A binder to this site on the major sperm protein of Rhabditida must cover a largely polar β-sheet face, where lysine and arginine sit close to acidic groups and nonpolar surface is scarce. All structures and binding outcomes here are computed predictions, not measured results.

Target sequence: MSERNFQLNAQPRDKLIFSGDLNGETSATLHLTNRSDSRQAFKVKCTRNDIFKIRPAAGILDFGQSVDVIITFKPKSDYTPQSDRHHIGVYHIPAPEGSTCTGAWAEHYGPPQGEVRIKVFFEK

Starting antibody Fv: VH: QVQLVQSGAEVKKPGASVKVSCKAFGYTFTESYIHWVRQAPGQGLEWVGWIDAEDGDTRYAQKFQGRVTMTRDTSISTAYMELSRLRSDDTAVYYCARQGFWSPDPMGSWGQGTMVTVSS VL: DIQMTQSPSSVSASVGDRVTIACQASQYISIFLNWYQQRPGKAPQLLIYAATNLASGVPSRFSGSGSGTDFTLTINSLQPEDFATYYCQQYYRTPRTFGGGTKLEIK

Predicted structure:
Amino acid sequence: MSERNFQLNAQPRDKLIFSGDLNGETSATLHLTNRSDSRQAFKVKCTRNDIFKIRPAAGILDFGQSVDVIITFKPKSDYTPQSDRHHIGVYHIPAPEGSTCTGAWAEHYGPPQGEVRIKVFFEK
Amino acid sequence: QVQLVQSGAEVKKPGASVKVSCKAFGYTFTESYIHWVRQAPGQGLEWVGWIDAEDGDTRYAQKFQGRVTMTRDTSISTAYMELSRLRSDDTAVYYCARQGFWSPDPMGSWGQGTMVTVSS
Amino acid sequence: DIQMTQSPSSVSASVGDRVTIACQASQYISIFLNWYQQRPGKAPQLLIYAATNLASGVPSRFSGSGSGTDFTLTINSLQPEDFATYYCQQYYRTPRTFGGGTKLEIK
Repeated sequence: MSERNFQLNAQPRDKLIFSGDLNGETSATLHLTNRSDSRQAFKVKCTRNDIFKIRPAAGILDFGQSVDVIITFKPKSDYTPQSDRHHIGVYHIPAPEGSTCTGAWAEHYGPPQGEVRIKVFFEK
Repeated sequence: QVQLVQSGAEVKKPGASVKVSCKAFGYTFTESYIHWVRQAPGQGLEWVGWIDAEDGDTRYAQKFQGRVTMTRDTSISTAYMELSRLRSDDTAVYYCARQGFWSPDPMGSWGQGTMVTVSS
Repeated sequence: DIQMTQSPSSVSASVGDRVTIACQASQYISIFLNWYQQRPGKAPQLLIYAATNLASGVPSRFSGSGSGTDFTLTINSLQPEDFATYYCQQYYRTPRTFGGGTKLEIK
């Protein structure tokens, strides 16, 4: 339902790939652009907060603005990286002019205006 | 007006260590990554690594793993890079550069550079 | 690691000329490519991010294009201050890696 309502551009759109030495911290970049006709508040979430760190995890994008979201894989001794077991969720809602990101989300009820899920892959 | 101000030039002998500082002004220091990039005389740019100023997490390029330590002191908005067991081929200008969490322009602000000379 | 290859390594041009500089990634990097300008004795300055976006304060005579593995920096109507060395840099993944540089000289 909400993926066809997704009004940001996400790069990558399909897969977020972590590679290199997966025994150390590895980061990947997700680029978000507001292609909608209004100011948007966004959130970025992951399936496991203990192995993924997201910077920034939320923010405001005015029309046409972009942000780079850095997702960092944090290795754990009891976890073996497995492709297609996790996703990064991107969610957005309209942000009234002058509102903060926190304020816009706090006043929003129900599902987000749009969302997308980006699958996580690990490459040796 | 983002500004990064680095410590002064250093002359070191092989086998010594050097610690370069990078003090940040004009933004919330903890909402950024600080990159370290070096440039040997007449050569190109080489990424050394970065530190997440919020939580102190680091990532280093493989060739520096085991010789570099990046730290920060959030109370004085300062990042540090320490390079140990110096060799003559570590002679370079060392730059810090900011990547803000909210900034649309990654690595958009650079320090002035710190010349580190390693000679016997 | 993702290797970045720039061409040419140097180019001679005159004020008013149009110059293009190529950058090729050894593997797919989507749009995650920066261009920097470095004048002699100065720190690098960001020109272009995300392959095509001008950094704040950068003149519109600079433009970037490309995605995937092949990227181009174009400078239209060169000015005296544009004679410098230019570097591409990927930020798709860590470690960050730079191209070898392209020195733009006065003909």

Numbering is sequential along each chain. Antibody residues are marked VH or VL, and unmarked residues belong to the target. The starting Fv is the first running best.

Step 1 makes VL Tyr92Pro/Arg93Phe in CDR-L3, where the tyrosine pairs backbone to backbone with Thr29 and the arginine hydrogen-bonds to Ser19. The modelled interface deteriorates sharply, leaving no reliable pose. Proline may distort the pairing, though the loss of arginine could also matter.

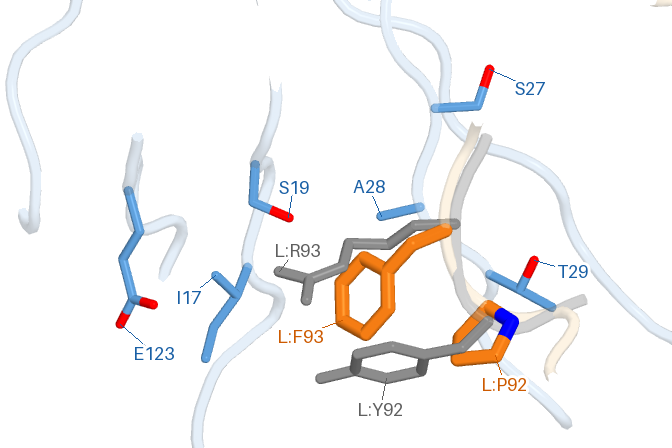
VL Tyr92Pro/Arg93Phe near Ser19 and Thr29, with old side chains gray, new ones orange and target residues blue. Each close-up shows one of several predicted models, with close polar atoms joined by dashes; the text goes by what most predictions agree on, which may be fewer bonds.

Step 2, VH Asp52Arg/Phe101Asn, replaces a CDR-H2 aspartate salt-bridged to Lys53 and Arg55, and a CDR-H3 ring lying against Arg55 and Pro56. The calculation strongly disfavors it. The pose becomes uncertain, plausibly because a positive charge now faces a basic patch.

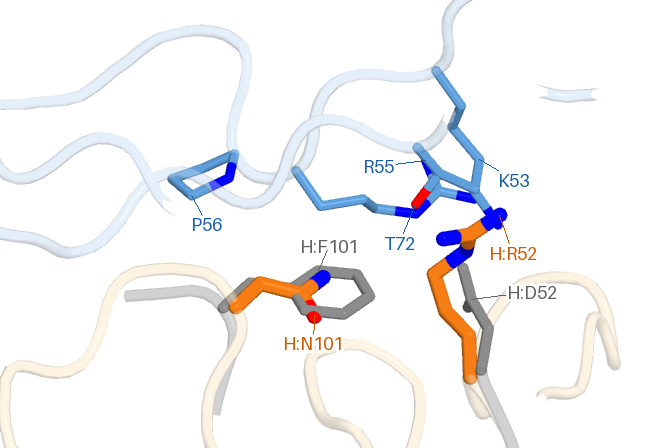
VH Asp52Arg/Phe101Asn overlaid on the earlier pose, beside Lys53, Arg55 and Pro56.

Step 3 is VH Asp57Gln/VL Thr94Leu. The aspartate forms salt bridges with Lys53 and Lys74 despite nearby Glu25, while the threonine hydrogen-bonds to the Ser27 backbone through both main chain and side chain. The predicted loss is large. No dependable structure emerges; the missing charge or the missing hydroxyl could be responsible.

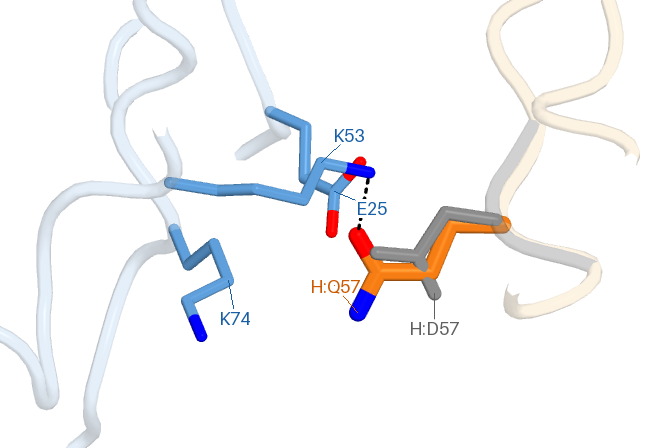
VH Asp57Gln among Glu25, Lys53 and Lys74.

Step 4, VL Tyr91Val/Thr94Ile, changes the same threonine and a tyrosine that rests on Thr29 and bonds to it through its own backbone. The calculation heavily disfavors the pair and gives no clear placement. Isoleucine keeps threonine's branching but lacks its hydroxyl, and valine probably covers Thr29 less well.

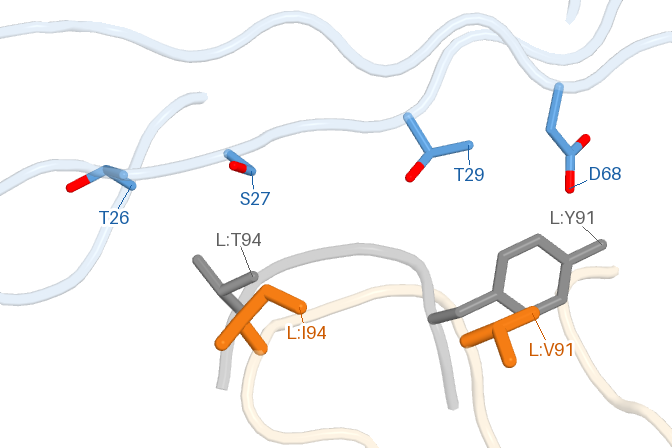
VL Tyr91Val/Thr94Ile beside Ser27 and Thr29.

Step 5 makes VH Phe101Leu/Ser103Lys in CDR-H3. The phenylalanine touches Arg55 and Pro56; the serine has no lasting contact. The modelled interface improves, and this becomes the running best. Leucine retains only Arg55, and lysine grazes Ser66. The VH Thr30 backbone gains a hydrogen bond to Arg55, VH Asp55 loses its bridge to that arginine, and VL Arg93 meets Ala28. A smaller side chain may let Arg55 settle differently, but neither mutation is tested alone.

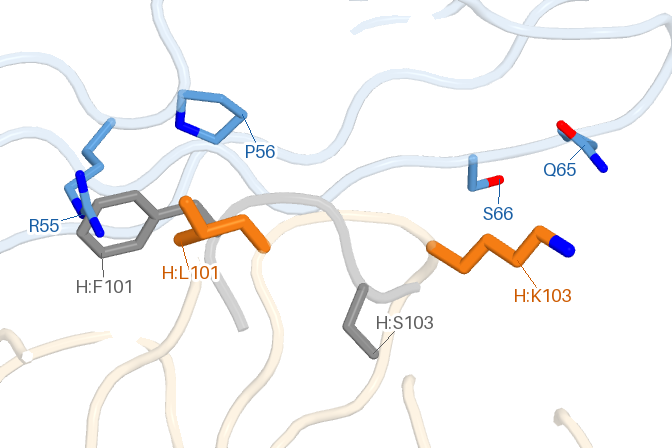
VH Phe101Leu/Ser103Lys with Arg55, Pro56 and Ser66.

Step 6, VH Arg59Tyr/VL Ser30Asn, replaces residues that hydrogen-bond to the Glu25 backbone and to Gln11, respectively. A predicted gain follows, and both mutations are kept. Tyrosine lies against Glu25, while asparagine only brushes Gln11 and Pro12. These contacts do not clearly explain the gain.

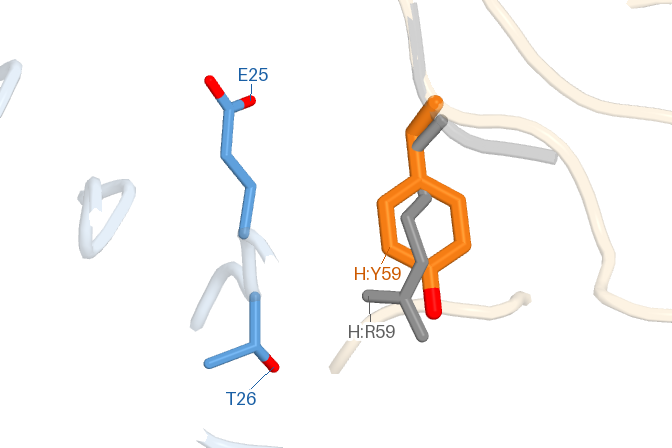
VH Arg59Tyr next to Glu25 and Thr26.

Step 7 is VH Thr30Ile/VL Phe32Val. The threonine's backbone bonds to Arg55, and the CDR-L1 phenylalanine spans Gln11, Thr29 and His31. The modelled interface deteriorates markedly. Isoleucine preserves the backbone bond, but valine reaches only Thr29, and both VH Pro104 and VL Ile31 lose His31. Despite added contacts at Ala58 and Thr29, uncovering His31 seems the likelier cause.

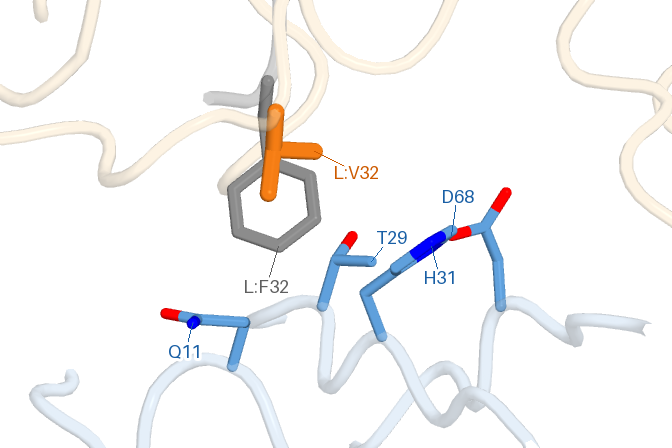
VL Phe32Val facing Gln11, Thr29 and His31.

Step 8, VH Asp52Ile/Thr58Tyr, alters the aspartate bridging Lys53 and Arg55 and a threonine that scarcely reaches Glu25. The result is a large predicted loss without a trustworthy pose. As in step 2, removing the carboxylate is a reasonable suspect.

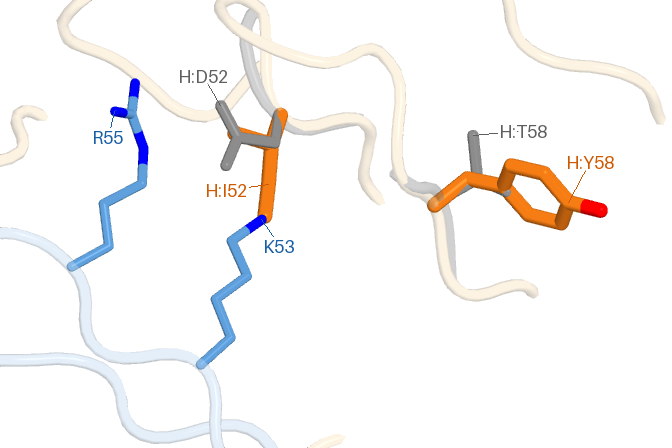
VH Asp52Ile/Thr58Tyr placed on the earlier pose, with Lys53 and Arg55.

Step 9 makes VH Pro104Tyr/VL Arg93Tyr. The proline nestles against His31, Ser66, Val67 and Asp68; the arginine engages Ser19 and Ala28. The calculation strongly disfavors the variant and cannot place it securely. Tyrosine may crowd the proline's niche, and the Ser19 bond may also be lost.

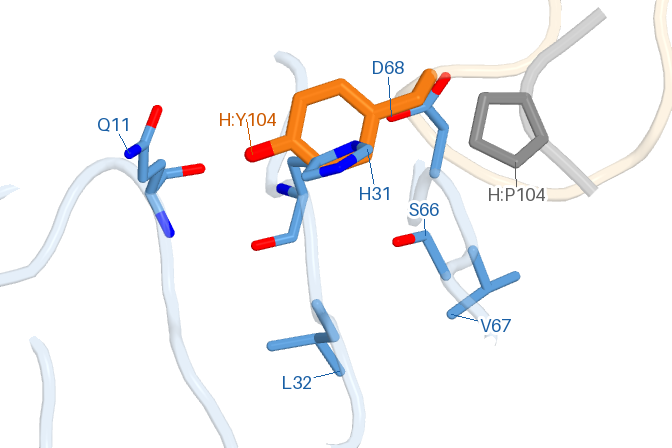
VH Pro104Tyr superimposed on the earlier pose, near His31, Ser66, Val67 and Asp68.

Step 10, VL Tyr91Lys/Thr94His, returns to the CDR-L3 residues holding Thr29 and Ser27. The modelled interface deteriorates severely, and its geometry is unresolved. Together with steps 3 and 4, this suggests that the strand suits a small hydroxyl side chain at VL 94, although that position never changes alone.

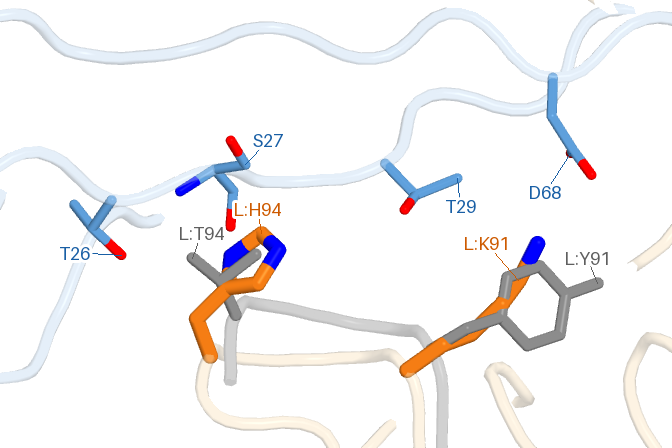
VL Tyr91Lys/Thr94His overlaid on the earlier pose, along Ser27 and Thr29.

Step 11 is VH Ala53Pro/Tyr59Arg. The alanine makes no persistent contact, and the tyrosine leans on Glu25. The prediction is essentially unchanged, so the running best stays. Proline is likewise out of contact, and arginine recovers its bond to the Glu25 backbone. CDR-H3 gains contacts with Phe42, Asp68 and Ile70 while VH Pro104 leaves His31 and Ser66, perhaps an even trade.

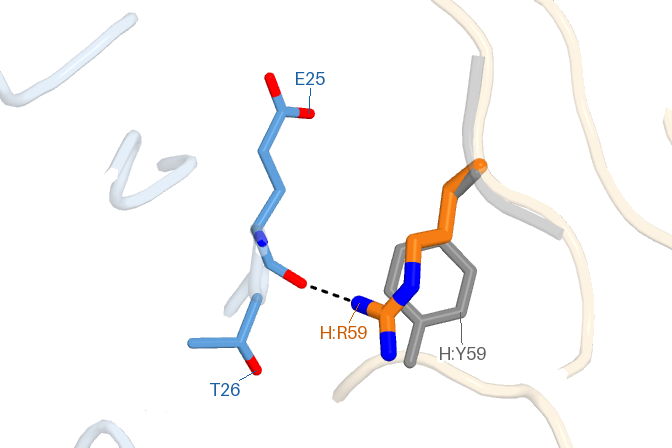
VH Tyr59Arg beside Glu25 and Thr26.

Step 12, VH Leu101Phe/VL Tyr92Asp, changes the leucine on Arg55 and the tyrosine paired with the Thr29 backbone. It brings a large predicted loss. Phenylalanine regains Pro56, and Arg55 trades its VH Thr30 bond back for the VH Asp55 bridge. Aspartate keeps the backbone pairing, so the cost may lie in its charge, the missing tyrosine ring or the partial reversal of step 5.

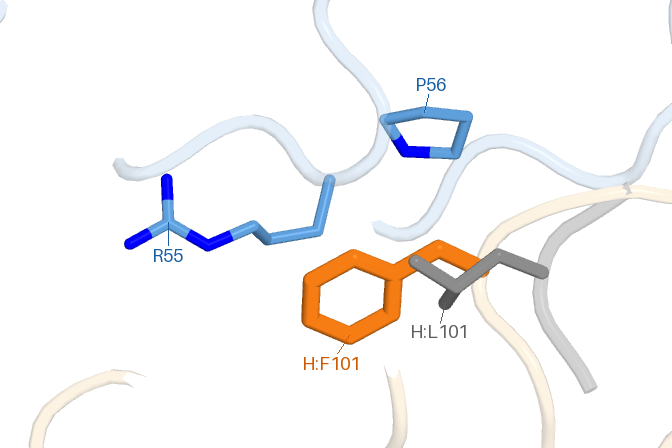
VH Leu101Phe against Arg55 and Pro56.

Step 13 makes VH Pro104Leu/VL Phe32Tyr. Both original residues touch His31, the proline also reaching Ser66 through Asp68 and the phenylalanine Gln11 and Thr29. The combination is strongly disfavored by the calculation and yields no credible pose. Both replacements are larger, so crowding around His31 is plausible.

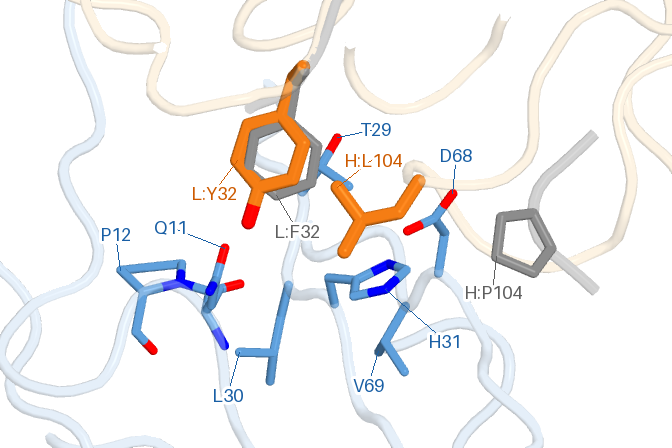
VH Pro104Leu/VL Phe32Tyr set on the earlier pose, around Gln11, His31 and Asp68.

Step 14, VH Tyr59Glu/VL Ile31Phe, replaces the tyrosine on Glu25 and an isoleucine on Gln11 and His31. The modelled interface improves, and both mutations join the running best. Glutamate contacts Glu25 and Thr26 and hydrogen-bonds to Ser27, while phenylalanine keeps the isoleucine's partners. The new bond or the broader ring may outweigh repulsion from Glu25.

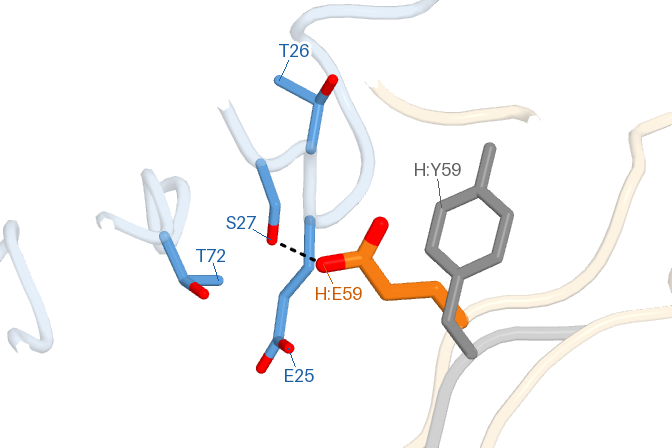
VH Tyr59Glu with Glu25, Thr26 and Ser27.

The best design overall carries VH Arg59Glu/Phe101Leu/Ser103Lys and VL Ser30Asn/Ile31Phe, a large predicted gain over the start.

Final Fv: VH: QVQLVQSGAEVKKPGASVKVSCKAFGYTFTESYIHWVRQAPGQGLEWVGWIDAEDGDTEYAQKFQGRVTMTRDTSISTAYMELSRLRSDDTAVYYCARQGLWKPDPMGSWGQGTMVTVSS VL: DIQMTQSPSSVSASVGDRVTIACQASQYINFFLNWYQQRPGKAPQLLIYAATNLASGVPSRFSGSGSGTDFTLTINSLQPEDFATYYCQQYYRTPRTFGGGTKLEIK

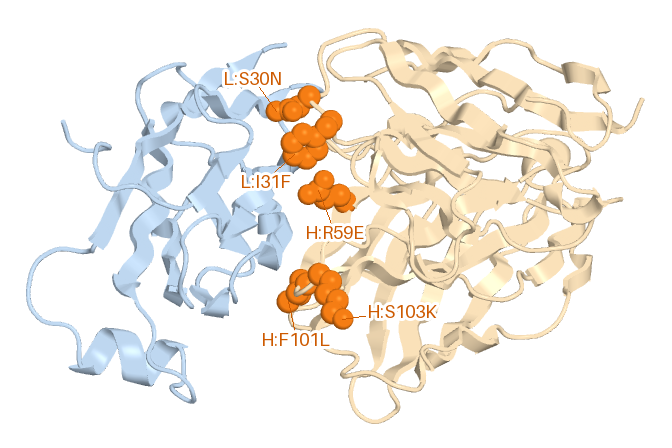
The final complex, with the target pale blue, the binder pale orange and side chains that differ from the start as orange spheres.

Because mutations come in pairs, preferences at single positions remain inferences. The predictions favor an acidic CDR-H2, with VH Asp52 and VH Asp57 facing the patch of Lys53, Arg55 and Lys74. They also favor an intact CDR-L3: tyrosines at VL 91 and 92 along Thr29, arginine at VL 93 for Ser19, and threonine at VL 94 for Ser27. Around His31, they prefer compact VH Pro104 and phenylalanines at VL 31 and 32.

Leucine appears to suit VH 101 beside Arg55, and VH 59 tolerates varied chemistry, with glutamate in the best design. The calculations argue against removing the charge at VH 52 or 57, replacing the hydroxyl at VL 94, enlarging VH 104 or resizing VL 32.